Interviewer: The target is a LytTR family transcriptional regulator from Cytophagales, possibly a single domain of it.

Target sequence: MNLINAIHVGSRTFLPVDEIEFIKADFSYSHIFLKNGNRILVSTNLQKLQERFGKTMVRVHRSFLINPEANIEIFGKEFISPSGRKGLISRRLGKNLNI

Starting minibinder: SEFTLEIDEDGDFSAKEPNGKITASERVYYLFKGVRELIKSSKNFEDKIKDILRIIVKNGQEKEAEEGMKKAGFSKEEMEEVKKLLKEVKEEQ

The predicted pose of the binder on its target:
Amino acid sequence: MNLINAIHVGSRTFLPVDEIEFIKADFSYSHIFLKNGNRILVSTNLQKLQERFGKTMVRVHRSFLINPEANIEIFGKEFISPSGRKGLISRRLGKNLNI
Amino acid sequence: SEFTLEIDEDGDFSAKEPNGKITASERVYYLFKGVRELIKSSKNFEDKIKDILRIIVKNGQEKEAEEGMKKAGFSKEEMEEVKKLLKEVKEEQ
């Protein structure tokens, strides 16, 4: 892991974006879904994580932040990660993927 | 690969959950270990404790709460305080 690119996600945990498929909100907490199939639950909310990851992650729904470099498949109002996990894309925020 | 939980001095936590490997009872147990650490802190972490309890209520896992607290080492007094907070969280619905 390259510490220069690692982002603080909670407690003493730092993650580079290239380990992450997507992040899902759960009230004020966040579930971080990793490419290796593991999940990390952090007490940091999705808005703060979005600010910390900046342009490397794309907000596609009020509850979802995706890594556009993680081979996420998009179809309609949904996405599927390579690990088989699914999420939602809102019409308004899905426009963020058209860069 | 096993569930791990770390809590810092500000009451923020991270919990590594192996993909599909832990039961609801195990997850609730580990969440209550975190709650107990927040209770023992010199800082007031009531809001963070409630956020954890909201996760438990949202997932319909209140029935695991008493056993989870017992496994996590709660005293009788600690369990009564958390039960009051759990009732408050349920009434928010």

Designer: All structures and binding effects here are computed rather than measured, and they may be mistaken.

Interviewer: The first trial is E6D/F13W in the binder. What happens?

Designer: It is predicted to bind more tightly and becomes the working design. On the binder's first strand, E6 only grazes target S11 and R12, whereas the shorter D6 hydrogen-bonds to both and forms a salt bridge with R12. On the second strand, W13 keeps phenylalanine's contacts with target Y29, L41 and S43, and its larger ring adds V42. Binder E17 and I55 gain contact with target L41, while binder K48 and I52 lose target Y29. Either mutation could account for the gain.

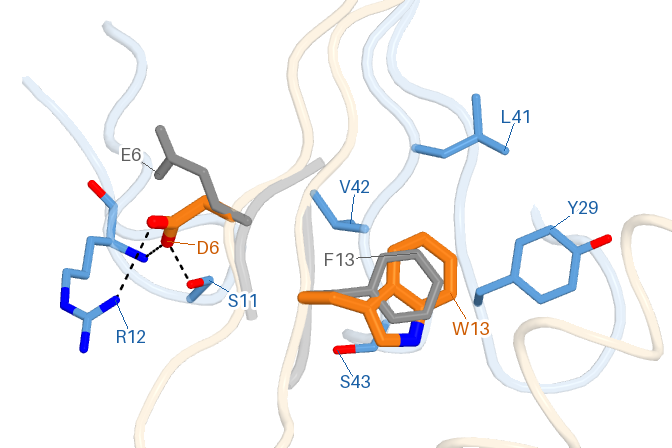
E6D/F13W with target S11, R12, Y29, L41, V42 and S43; old side chains are gray, new ones orange and target residues blue. Here and below, any dashes link polar atoms that lie close in one sampled model; the text goes by what most predictions agree on, which may be fewer bonds.

Interviewer: What about D6L/E17S?

Designer: The model finds it far less likely to bind and cannot place it confidently. Leucine cannot make D6's polar side-chain bonds, and serine lacks the charge that pairs second-strand E17 with target R39. Losing these arginine partners plausibly explains it.

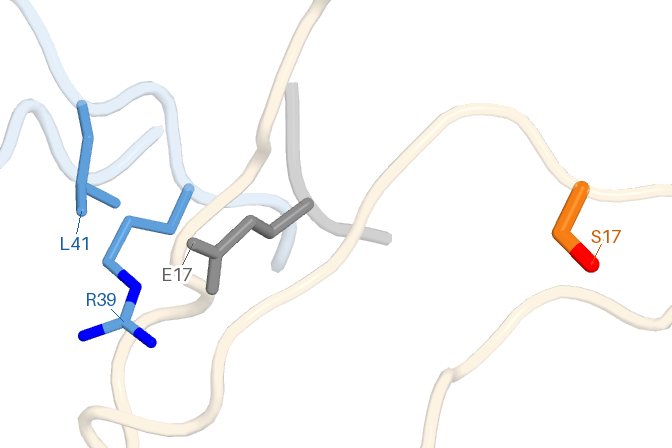
E17S near target R39 and L41, overlaid on the earlier pose.

Interviewer: And I7Q/I55V/K58H?

Designer: It scores far below the working design, with no reliable pose. Binder I7 bonds to target R12 through its backbone. In the second helix, valine shortens I55's reach toward target Y29 and L41, and mostly neutral histidine probably gives up K58's salt bridge with target D26.

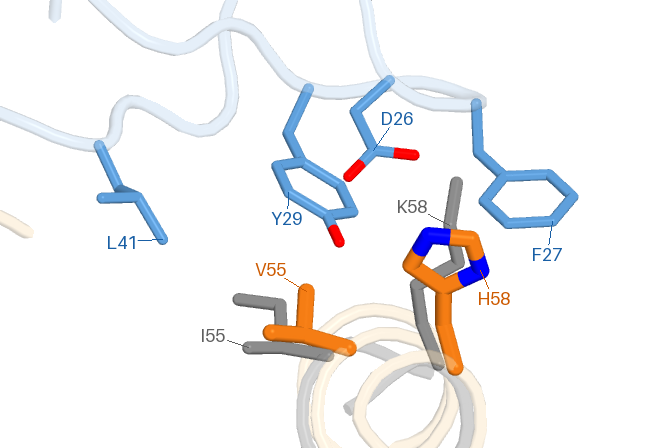
I55V/K58H near target D26, F27, Y29 and L41, overlaid on the earlier pose.

Interviewer: How does D51A/R54I/K58F fare?

Designer: The predicted effect is strongly negative, and the placement is uncertain. That helix trades polar side chains for hydrophobic ones, which cannot supply D51's hydrogen bond to target S28 or K58's pairing with target D26. Binder R54 only skims target Y29 beforehand.

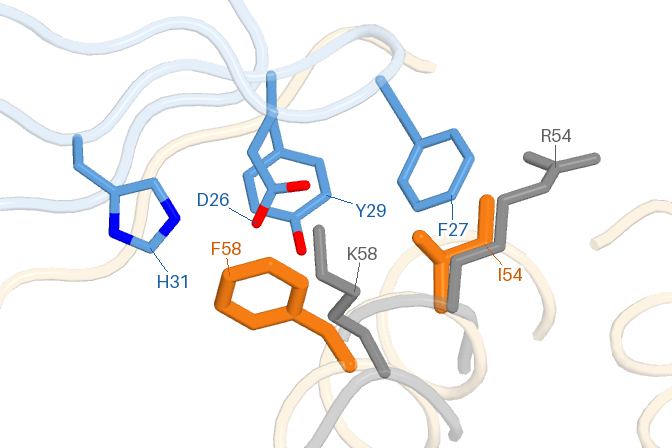
R54I/K58F near target D26, F27, Y29 and H31, overlaid on the earlier pose.

Interviewer: Next is I7K/I55F/Q93E.

Designer: Predicted binding is much weaker, without a dependable pose. Phenylalanine may fit poorly where I55 meets target Y29 and L41, and K7 adds positive charge near target R12. The binder's terminal Q93 has only marginal contact with target F27 to lose.

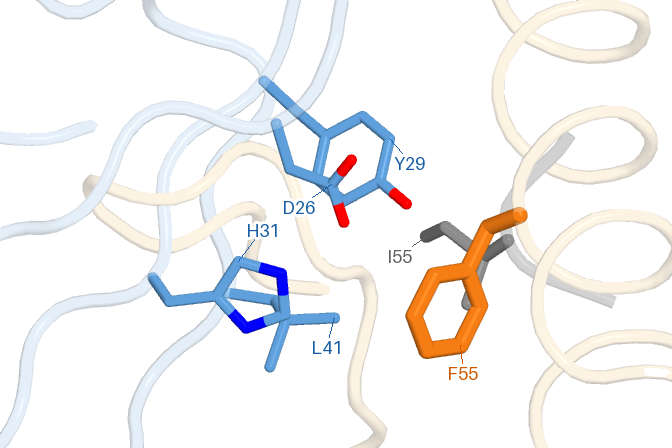
I55F near target D26, Y29, H31 and L41, overlaid on the earlier pose.

Interviewer: What does I7L/N19H/I55T do?

Designer: It is much less likely to bind, by the model, and no clear pose emerges. Threonine makes position 55 smaller and more polar, while histidine enlarges loop residue N19, which rests on target G37 and bonds through its backbone to target N38. Leucine is also less suited to a strand than isoleucine. Any of these could contribute.

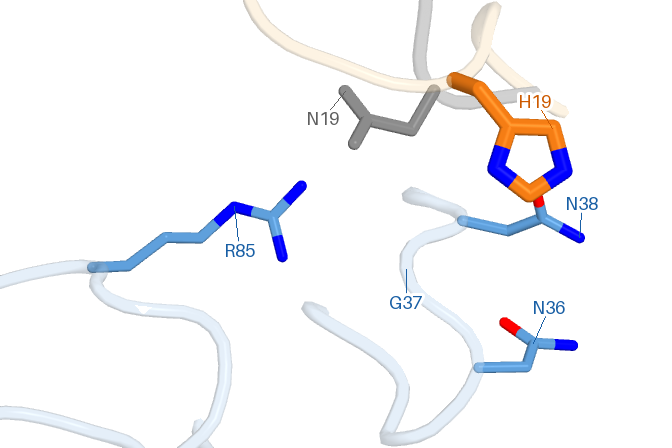
N19H with target N36, G37, N38 and R85.

Interviewer: And D8N/A15E?

Designer: This scores far lower, with its position on the target unresolved. N8 removes a charge beside target S11. Binder A15 pairs backbone to backbone with target L41, and I suspect a long, charged side chain is awkward there.

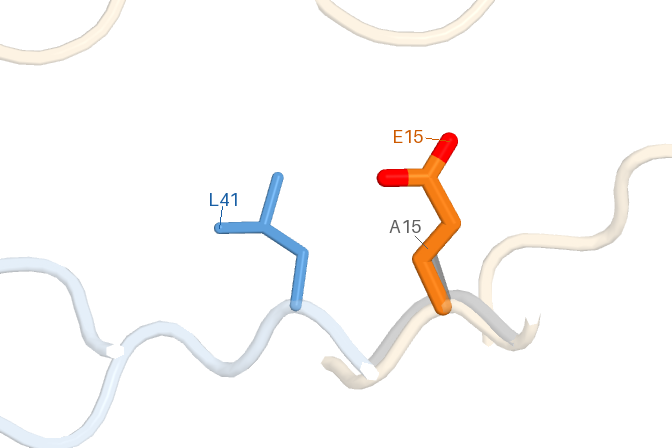
A15E beside target L41.

Interviewer: How about D8H/E17Y/R54W?

Designer: The model predicts much weaker binding and offers no trustworthy arrangement. Tyrosine cannot replace E17's salt bridge with target R39, and rings at binder positions 8 and 54 may crowd target S11 and Y29.

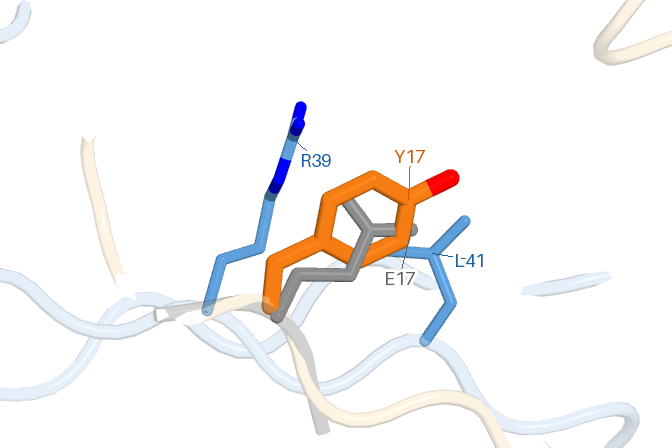
E17Y with target R39 and L41.

Interviewer: What comes of D12P/A15G/E17D?

Designer: A large negative effect is predicted, with no settled pose. All lie in the second strand, which pairs with the target. Proline removes a backbone hydrogen-bond donor near target S11 and S43, glycine adds flexibility opposite target L41, and aspartate shortens the reach to target R39. The pairing probably suffers.

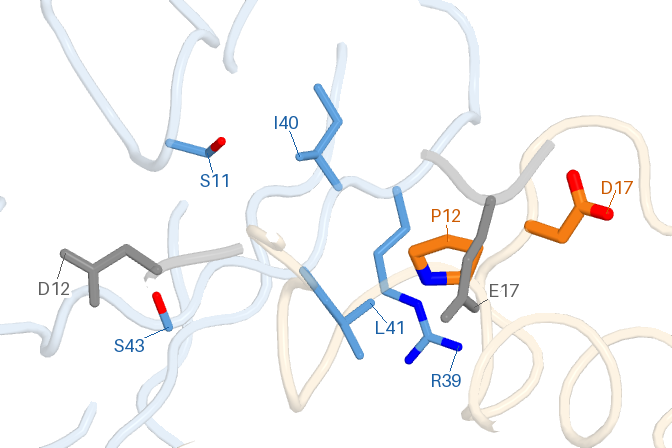
D12P/E17D near target S11, R39, I40, L41 and S43, overlaid on the earlier pose.

Interviewer: And I7T/E9D/W13Y?

Designer: It falls far below the working design, and the model cannot dock it reliably. Tyrosine offers less hydrophobic surface than W13 to target L41 and V42, the shorter D9 may miss loop residue E9's salt bridge with target R12, and T7 could loosen the binder's own packing.

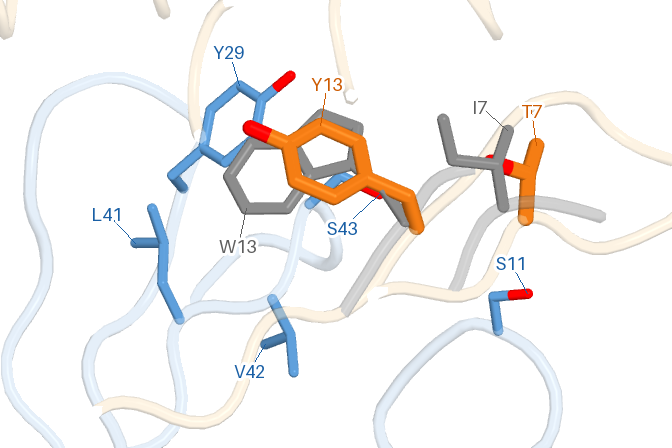
I7T/W13Y with target S11, Y29, L41, V42 and S43.

Interviewer: Next comes R27E/I55K/Q93M.

Designer: It is predicted to bind more weakly. In the binder's first helix, E27 removes a like-charge encounter with target R39 but gains no steady contact, and M93 makes none either. K55 still lies against target Y29 but loses L41. That lost hydrophobic contact may outweigh any relief from repulsion.

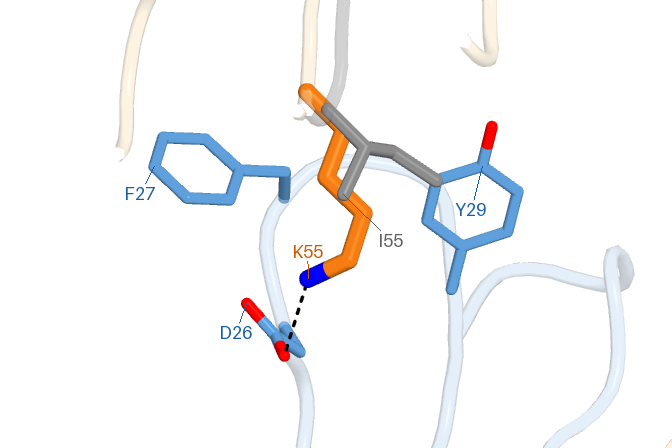
I55K near target D26, F27 and Y29, with the earlier binder overlaid on the new pose.

Interviewer: What about L5I/S25A/F74L?

Designer: It scores above the working design and replaces it. None of these positions holds a steady target contact before or after, so contacts don't explain the gain. Isoleucine suits the first strand and alanine the first helix, so a steadier fold is possible; the role of L74, in a loop, is unclear.

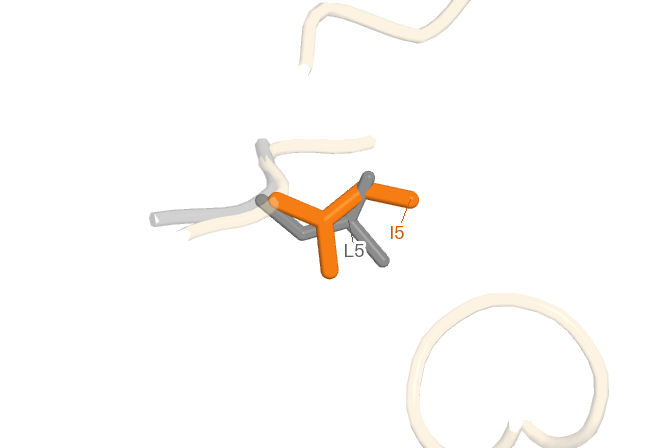
L5I, with no target residue near enough to show.

Interviewer: And A15I/R27Q/D51E?

Designer: Binding becomes far less likely, by the model. Binder I15 keeps the backbone pairing with target L41, and Q27 removes the like charge near target R39. E51 still hydrogen-bonds to target S28 but loses D51's contact with target Y29. These shifts seem small for such a drop; bulk at 15 may matter.

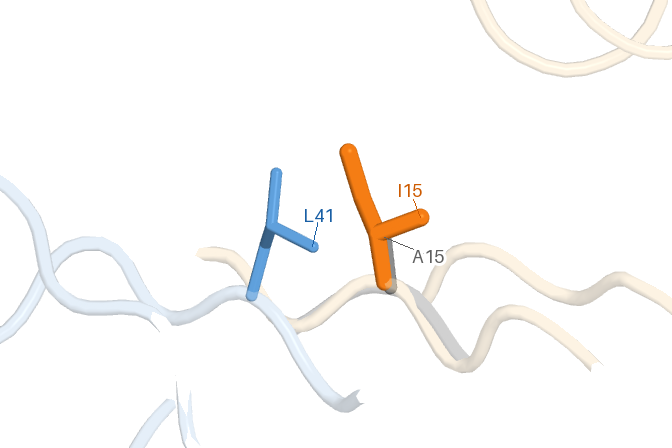
A15I beside target L41.

Interviewer: How does A15F/E17W/R54Y compare?

Designer: It scores far below the working design. Backbone pairing survives, Y54 adds target Y29 to its contact with F27, and binder D6 nestles against target S11 and R12. However, W17 touches target R39 and L41 without a salt bridge, and binder D51 loses target Y29. Extra aromatic surface apparently cannot compensate, though F15 could also be responsible.

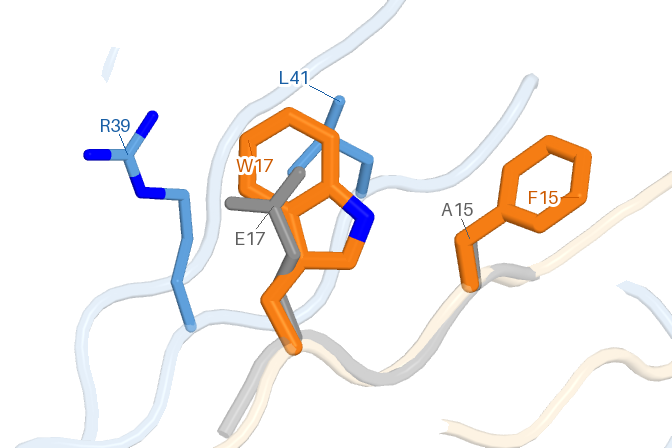
A15F/E17W with target R39 and L41.

Interviewer: What about D6E/P18L/D51E?

Designer: The predicted effect is sharply negative, leaving no convincing pose. The acids keep their charge but lengthen, possibly misaligning D6's bonds to target S11 and R12 and D51's fit at target S28 and Y29. The starting design does find a pose with E6, so the other mutations may contribute, including L18, which replaces a rigid proline near target N38.

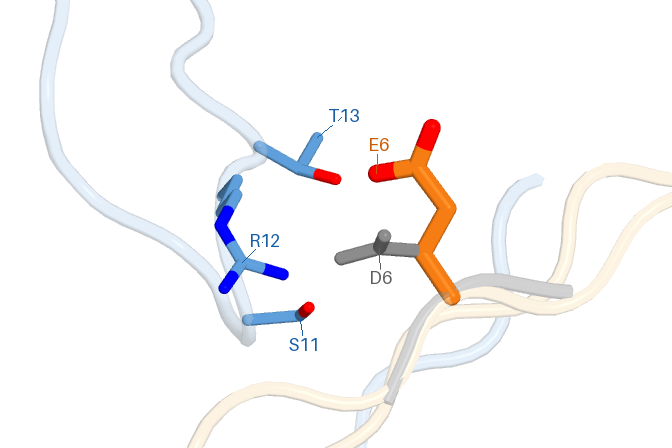
D6E with target S11, R12 and T13.

Interviewer: And A15D/E17Q/K58R?

Designer: Much weaker binding is predicted. Binder D15 stays paired with target L41, but neutral Q17 loses all steady contact, including backbone pairing with target R39. R58 keeps the salt bridge to target D26 but not lysine's close packing on D26 and F27. Binder E9 also loses target R12, and binder N19 loses target G37 and N38, suggesting that the strand's end peels away.

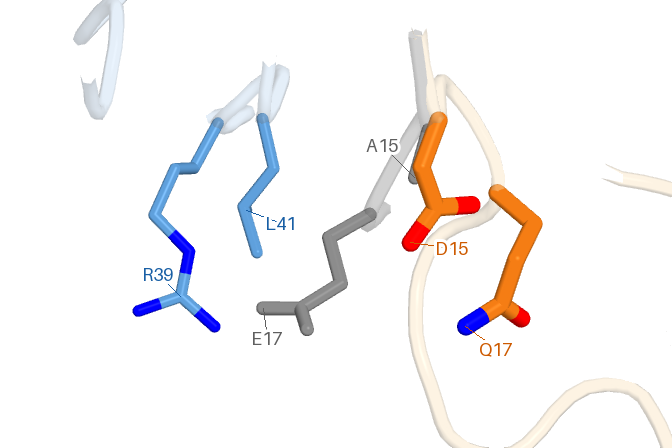
A15D/E17Q with target R39 and L41.

Interviewer: What does S14A/R27K/N59E give?

Designer: This is more likely to bind, by the model, and becomes the working design. E59, in the second helix, forms a salt bridge with target R39 where asparagine had no steady contact. Binder K27 remains a like charge near that arginine, and A14 trades serine's hydrogen bond to target T13 for glancing contacts. The new salt bridge is the likeliest cause, though it isn't tested alone.

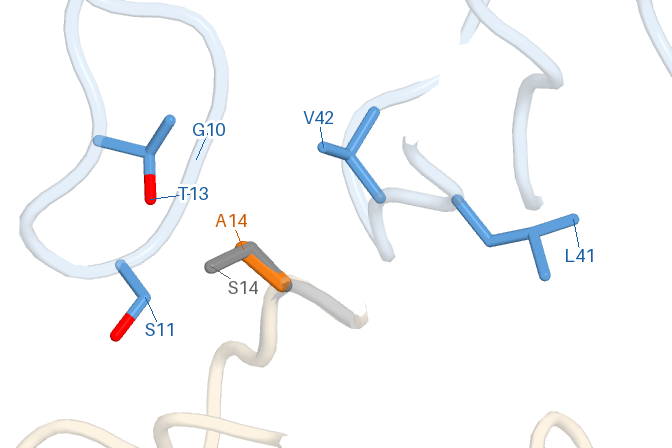
S14A with target G10, S11, T13, L41 and V42.

Interviewer: And K16V/Q61L/K90E?

Designer: It scores far lower. On the second strand, K16 lies against target T13 and I40, while the shorter valine only brushes target N38, R39 and I40. Binder positions 61 and 90, in later helices, have no steady target contact either way. Lost packing is plausible, but so is an effect on the fold.

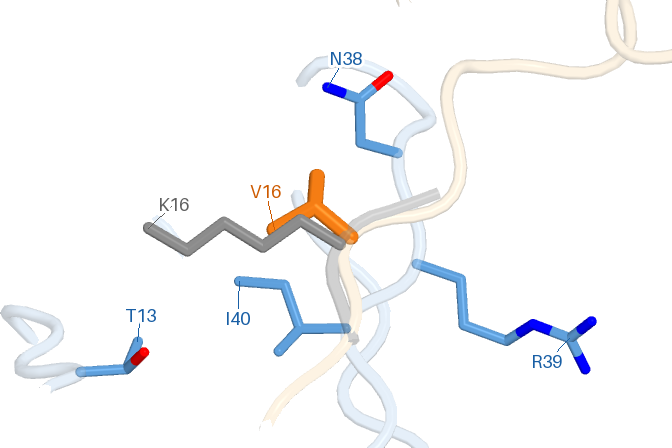
K16V with target T13, N38, R39 and I40.

Interviewer: Which design is best overall?

Designer: The one carrying L5I/E6D/F13W/S14A/S25A/R27K/N59E/F74L. It scores far above the start, with a confidently modelled interface.

Its sequence: SEFTIDIDEDGDWAAKEPNGKITAAEKVYYLFKGVRELIKSSKNFEDKIKDILRIIVKEGQEKEAEEGMKKAGLSKEEMEEVKKLLKEVKEEQ

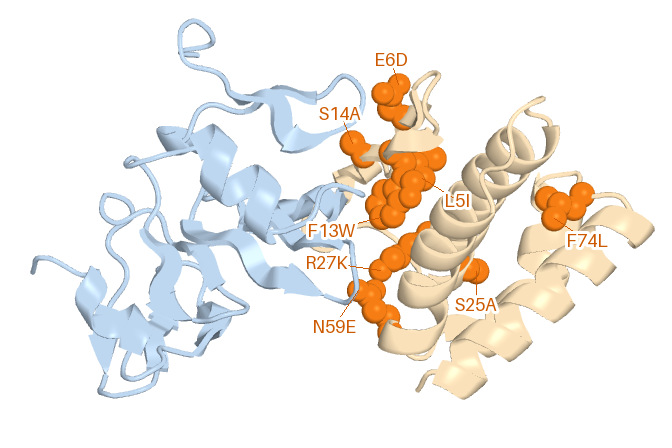
The final complex, with the target pale blue, the binder pale orange and side chains that differ from the start as orange spheres.

Interviewer: What does this target want from a binder?

Designer: The predictions favor a strand whose backbone pairs with target R39, L41 and S43, here through binder E17, A15 and W13. They favor a large aromatic at 13, small alanine at 15, and a long side chain at 16 against target T13 and I40. Acids answer the target's arginines: binder D6 and E9 for R12, and E17 and E59 for R39. From the helix, binder D51 bonds to target S28, hydrophobic I55 meets target Y29, and positive K58 pairs with target D26.

They disfavor removing or resizing those acids, disrupting the paired strand, and replacing binder I7, A15 or I55. Since mutations always come in groups, these preferences are inferences from recurring patterns.